# Changing a nanobody against an Acidobacteriaceae DUF4440 protein

Target sequence: MTFRGFLLIGCISVLGIPACHAQACPSTNTLPELIKALDDAVSGPGNKDRTCLRGLMAPDAKLIPVSKSPEGKWESQPLTVEDWVTRVAKRGDKEFYERQVKYSSQTFGQIAQIWSTFEIRPTPDGKAMARGINAIQAIREGPGDGSGWKVTQIIWKDESPGDPVRAKDLP

Starting nanobody (VHH): EVQLVESGGGLVQPGGSLRLSCAASGGSIIDFAIGWFRQAPGKEREFVAAIRLLLDFTAYADSVKGRFTISADNSKNTAYLQMNSLKPEDTAVYYCAKFQAKLWSDWGQGTLVTVSS

The target is a DUF4440 domain-containing protein from Acidobacteriaceae, possibly just one domain of it. The site spans strand residues such as Glu98, Ile120, Met129 and Trp156, helix residues Arg87 and Arg91, and loop residues including Lys94, Phe96 and Glu159 to Pro161.

Every structure here, and every gain, loss or neutral effect, is computed rather than measured. Numbering is sequential along each chain. Each variant is compared with the template, the best design so far, which at first is the starting nanobody.

## L103K

Problem: If you tried L103K in the binder, what predicted outcome for binding would you anticipate?

Solution: A large decline. Leu103, in CDR3, rests against the target's Arg87. With lysine there, no reliable bound arrangement emerges, so its contacts are unknown. A positive charge beside that arginine is plausibly repelled.

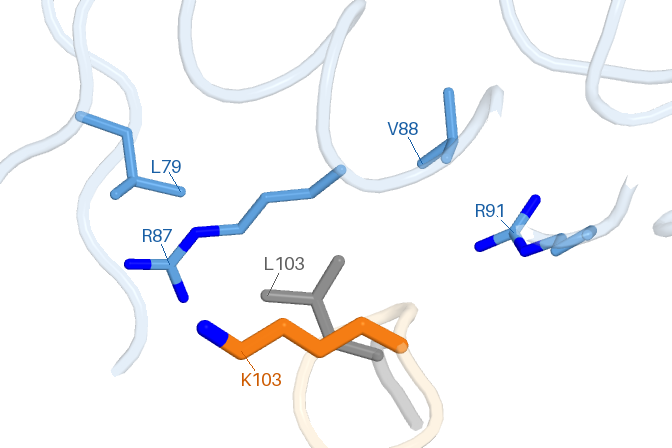
L103K laid onto the template's pose near target Arg87 and Arg91, with the old side chain gray, the new one orange and target residues blue. In every panel, a dashed line is a polar contact in that particular model; the text follows the consensus of the predictions, so the two can differ.

## K102L

Problem: Say whether K102L raises predicted binding.

Solution: It doesn't; it lowers it sharply. Lys102, in CDR3, lies among the target's Phe96, Phe118, Ile120 and Trp156, forms a salt bridge with Glu98 and hydrogen-bonds to Asn134. Its backbone bonds to Arg91.

Leucine keeps the Arg91 bond and touches target Trp84, Val88, Phe96 and Ile120, but cannot pair with Glu98 or Asn134. The binder shifts, and its Phe47 and Phe99 lose contacts. This greasy pocket seems to need a charged tip as well.

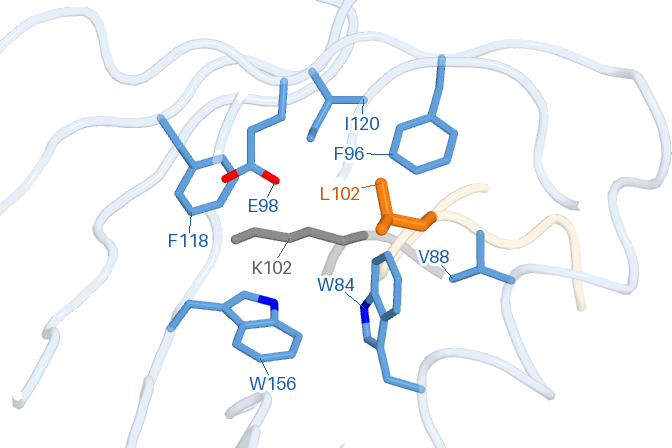
K102L with target Trp84, Val88, Phe96, Glu98, Ile120 and Trp156.

## L53I

Problem: Give a verdict on L53I: tighter, looser, or same predicted binding?

Solution: About the same. Neither side chain at this CDR2 position makes lasting contact with the target, so the swap has little to act on.

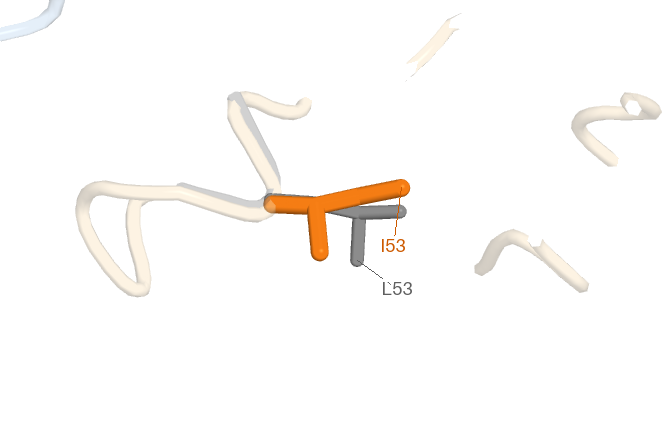
L53I, with no target residue near enough to be drawn.

## L54E

Problem: What would you expect L54E to do to modelled binding?

Solution: Weaken it. Leu54, in CDR2, covers the target's Glu159, Ser160 and Pro161, whereas glutamate retains only Pro161. The binder's Ile30 and Arg52 also lose contacts, despite gains at Gln100 and Leu103. Repulsion from target Glu159 is a likely cause.

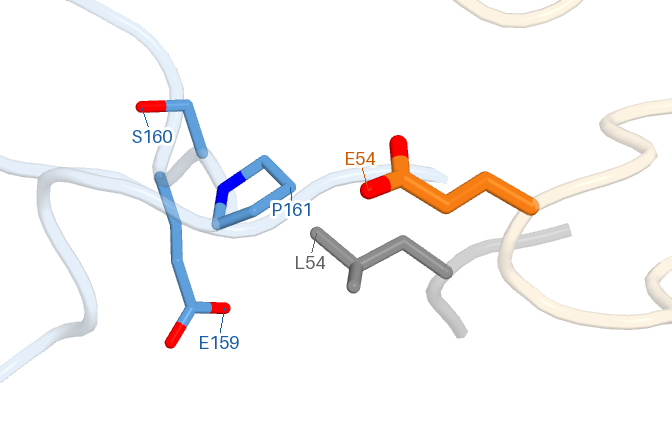
L54E with target Glu159, Ser160 and Pro161.

## K102N

Problem: Say whether K102N raises computed binding.

Solution: It doesn't; it lowers it greatly, and the binder finds no dependable placement. Asparagine is polar but short and uncharged. It probably can neither span the target's aromatic pocket nor replace lysine's salt bridge to Glu98.

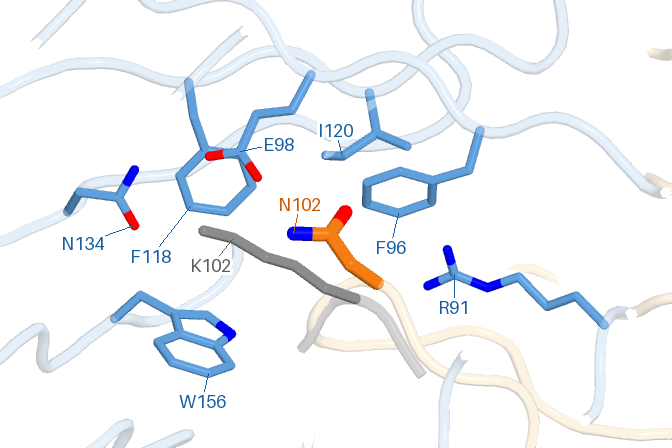
K102N laid onto the template's pose, with target Phe96, Glu98, Phe118, Asn134 and Trp156.

## A101P

Problem: Give a verdict on A101P: is predicted binding tighter, looser, or the same?

Solution: Much looser. Ala101, in CDR3, touches the target's Pro65 and makes backbone hydrogen bonds to Trp156 and Asp158. Proline adds contact with target Ser67 and Trp156 but loses the Asp158 bond. Its ring removes the backbone NH and restricts the loop's shape, which likely costs more than the added packing returns.

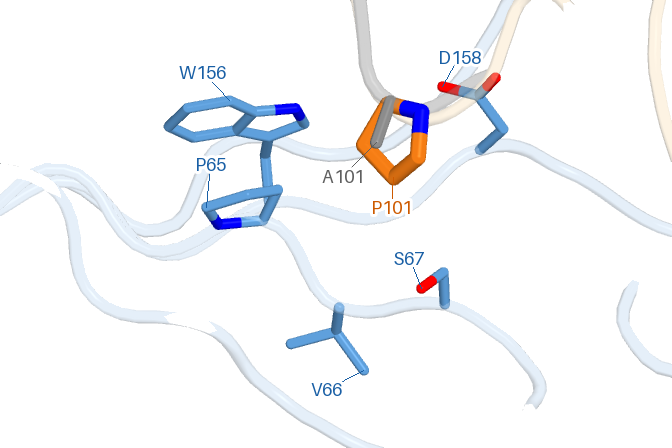
A101P with target Pro65, Ser67, Trp156 and Asp158.

## K102R

Problem: If you tried K102R, what outcome would you anticipate for modelled binding?

Solution: A decline, though milder than with leucine or asparagine. Arginine preserves the links to the target's Glu98 and Asn134 and still meets Ile120 and Trp156. It gives up Phe96, Phe118 and the backbone bond to Arg91. The charge appears to help, but the broad, flat tip seems to fit less well than lysine's.

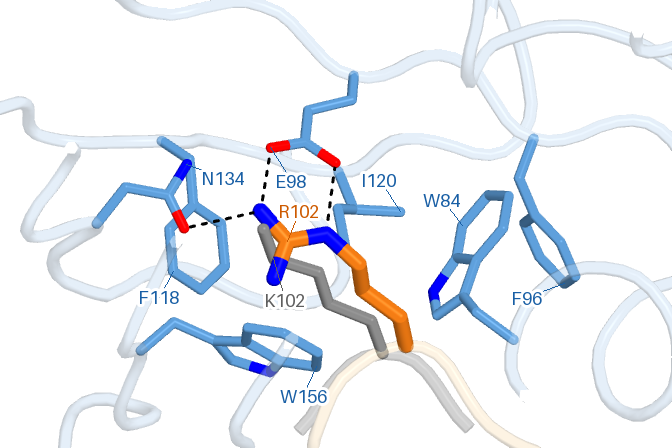
K102R with target Phe96, Glu98, Phe118, Asn134 and Trp156.

## L103E

Problem: Say whether L103E raises predicted binding.

Solution: It does. Leucine only leans on the target's Arg87, while glutamate forms a salt bridge with it. Elsewhere, the binder's Arg45 gains a backbone hydrogen bond to target Lys94, while Phe47 leaves Lys94 and Ala101 leaves Pro65. Together with the lysine result, this suggests that the positive helix face prefers an acid. The variant becomes the template.

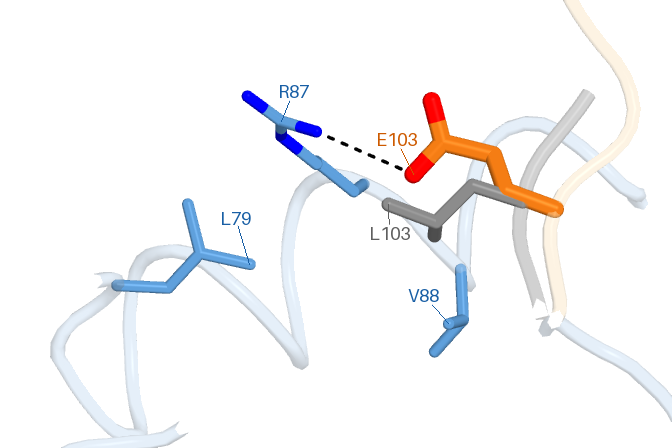
L103E with target Leu79, Arg87 and Val88.

## A50I + E103D

Problem: Give a verdict on A50I + E103D: tighter, looser, or same computed binding?

Solution: About the same. In CDR2, Ala50 only grazes the target's Met129, and isoleucine sits firmly against it. Asp103 keeps the salt bridge to target Arg87. However, the binder's Trp104 loses Met129, and Arg45 loses its bond to Lys94. Gains and losses may cancel, but the two changes cannot be separated here. Neither is kept.

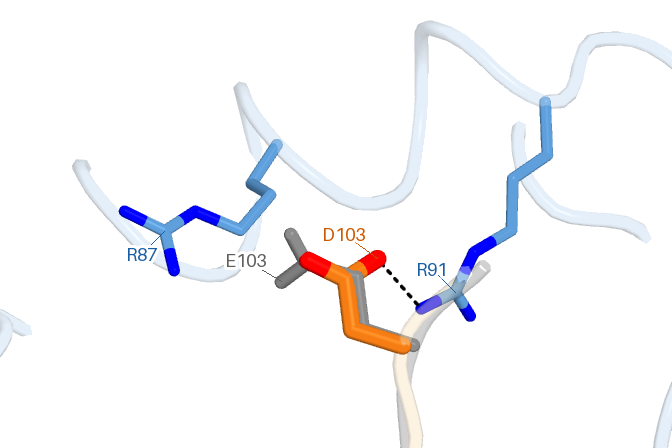
E103D with target Arg87 and Arg91.

## L55I

Problem: What effect on predicted binding would you anticipate from L55I?

Solution: A large decline. Leu55, in CDR2, nestles against the target's Ala128, Ala130 and Arg131. Isoleucine, which branches closer to the backbone, merely skims this stretch. The binder's Asp31 gains a salt bridge to target Lys68, but Arg45 loses its bond to Lys94. In this template, leucine seems the better fit.

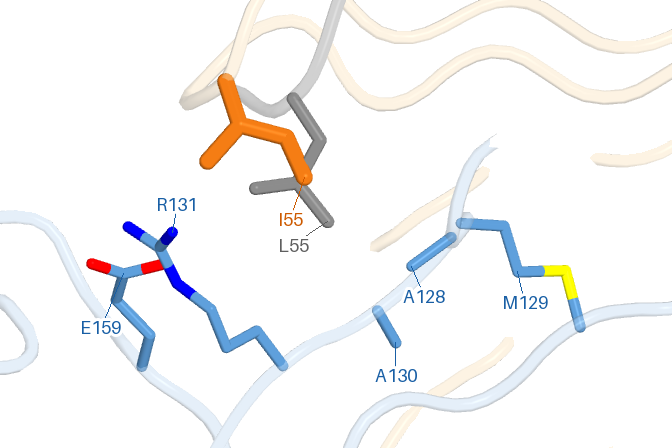
L55I with target Ala128, Met129, Ala130, Arg131 and Glu159.

## G26L + L55I

Problem: Say whether G26L + L55I raises modelled binding.

Solution: It doesn't; binding is roughly flat. Ile55 again makes only glancing contact, and CDR1 position 26 just brushes the target's Pro70 as either glycine or leucine. The binder's Val2 now reaches Pro70 and Asp31 pairs with Lys68, while Arg52 loses Met129. Adding G26L appears to offset the cost of L55I, though its own contacts do not show how. The template stays.

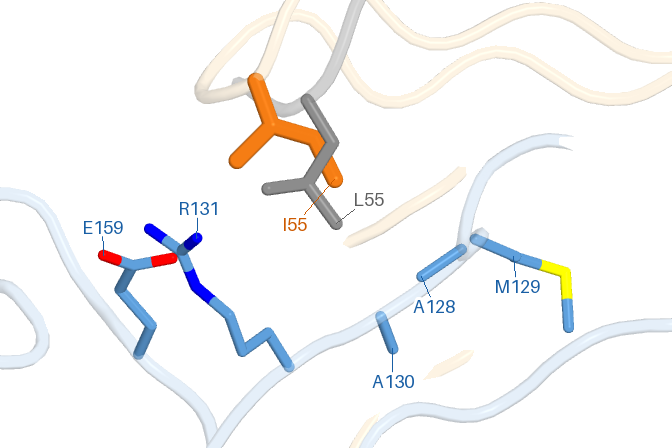
L55I, in the G26L + L55I variant, with target Ala128, Met129, Ala130 and Arg131.

## L55I + F57Q

Problem: Give a verdict on L55I + F57Q: tighter, looser, or same predicted binding?

Solution: Tighter. Ile55 now rests on the target's Arg131. In CDR2, Phe57 covers target Pro122, Lys127, Ala128 and Met129, while glutamine only brushes Lys127 and Ala128. The framework makes new contacts: Phe47 meets target Pro122 and Thr123, and Phe37 meets Lys94, although Arg45 loses its bond there.

Removing the bulky ring may let the framework settle against the target. F57Q is never tried alone, so the gain belongs to the pair, and both changes enter the template.

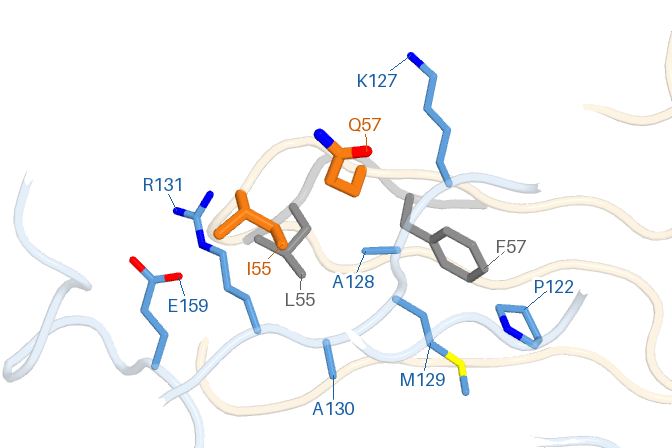
L55I + F57Q with target Pro122, Lys127, Ala128, Met129 and Arg131.

## I55F + Q57T

Problem: If you tried I55F + Q57T, what would you expect of computed binding?

Solution: A steep decline. Phe55 extends the contact from the target's Arg131 to Ala130 and Glu159, and Thr57 hydrogen-bonds to the backbone of target Ala128. These apparent gains do not explain the result, and neither change can be blamed individually.

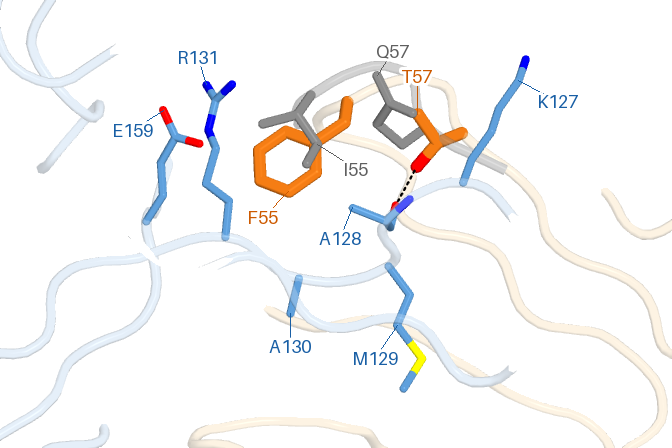
I55F + Q57T with target Ala128, Ala130, Arg131 and Glu159.

## D31L

Problem: Say whether D31L raises predicted binding.

Solution: It doesn't; it lowers it. In the current template, Asp31 of CDR1 forms a salt bridge with the target's Lys68. Leucine only skims Lys68, Ser160 and Pro161. The lost charge pair probably outweighs a new contact between binder Gln57 and target Lys127.

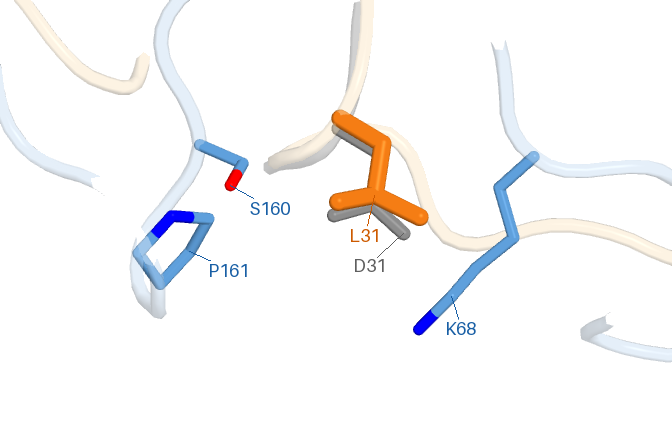
D31L with target Lys68, Ser160 and Pro161.

## I30L

Problem: Give a verdict on I30L: tighter, looser, or same modelled binding?

Solution: About the same. Both side chains at this CDR1 position lie against the target's Pro161, a hydrophobic contact that seems indifferent to their branching. Ile30 stays.

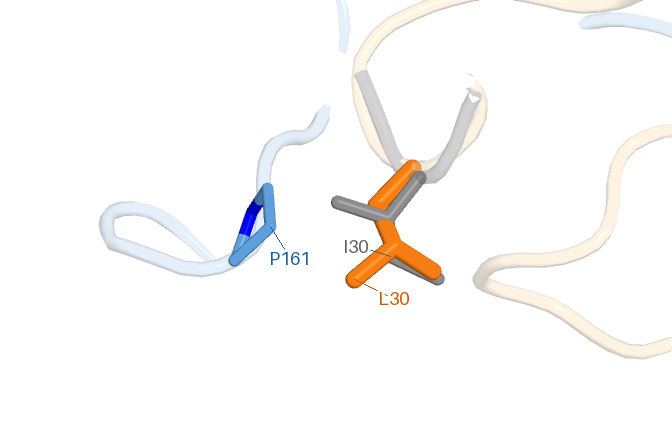
I30L with target Pro161.

## R52N

Problem: What outcome for predicted binding would you anticipate from R52N?

Solution: An improvement. Arg52, in CDR2, lies along the target's Met129 and hydrogen-bonds to the backbone of Glu159. Asparagine bonds to the backbone of Met129 instead, and binder Ile55 gains contact with target Ala130. The shorter side chain may seat CDR2 more snugly on this strand, with less flexibility to give up. This variant is the new template.

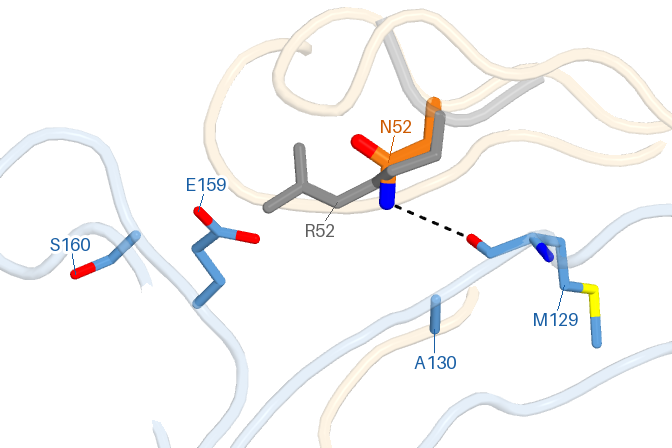
R52N with target Met129, Ala130, Glu159 and Ser160.

## E103D

Problem: Say whether E103D raises computed binding.

Solution: It doesn't; binding is essentially flat. In this template, Glu103 rests against the target's Arg87 without a steady salt bridge, and the shorter aspartate hardly reaches it. A nearby negative charge may matter more than exact pairing. Glu103 stays.

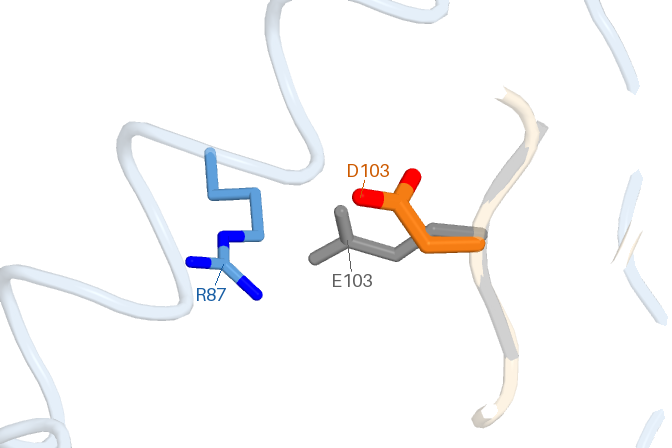
E103D with target Arg87.

## L54H

Problem: Give a verdict on L54H: tighter, looser, or same predicted binding?

Solution: About the same. Histidine covers the target's Glu159, Ser160 and Pro161 as leucine does, and adds hydrogen bonds to Glu159 and the Ser160 backbone. Binder Glu44 also reaches target Asp93. The new bonds may only repay the cost of taking polar groups out of water. Leu54 stays.

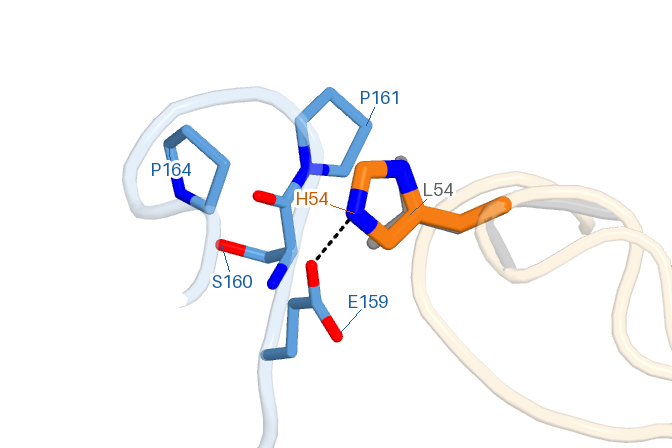
L54H with target Glu159, Ser160 and Pro161.

## What this target wants from a binder

The best design carries R52N + L55I + F57Q + L103E. It is predicted to bind far better than the starting nanobody, and its interface is modelled with confidence.

Final sequence: EVQLVESGGGLVQPGGSLRLSCAASGGSIIDFAIGWFRQAPGKEREFVAAINLLIDQTAYADSVKGRFTISADNSKNTAYLQMNSLKPEDTAVYYCAKFQAKEWSDWGQGTLVTVSS

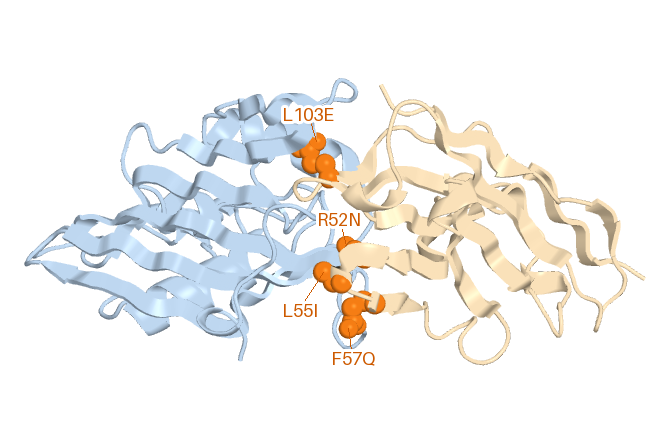
The whole final complex, with the target pale blue, the binder pale orange and side chains that differ from the start as orange spheres.

The predictions favor an interface anchored by CDR3. Position 102 wants lysine, whose slim chain passes the target's aromatic residues and delivers a charge to Glu98. Ala101 supplies backbone bonds to target Trp156 and Asp158, and position 103 prefers either acid near Arg87. Binder Phe99, never varied, covers target Phe96, Ile120, Met129 and Ala130.

In CDR2, the predictions favor asparagine at 52, bonded to the target's Met129 backbone, and leucine or histidine at 54, over Glu159 to Pro161. Ile55 and Gln57 are best taken together, and come with framework contacts to target Lys94, Pro122 and Thr123. In CDR1, aspartate at 31 complements target Lys68, and either isoleucine or leucine at 30 suits Pro161.

The models argue against leucine, asparagine or even arginine at 102, proline at 101, lysine at 103, glutamate at 54 and leucine at 31. They also disfavor L55I alone and the Phe55 and Thr57 pair. Extra contacts do not by themselves mean better predicted binding, so each change needs judging alongside its neighbors.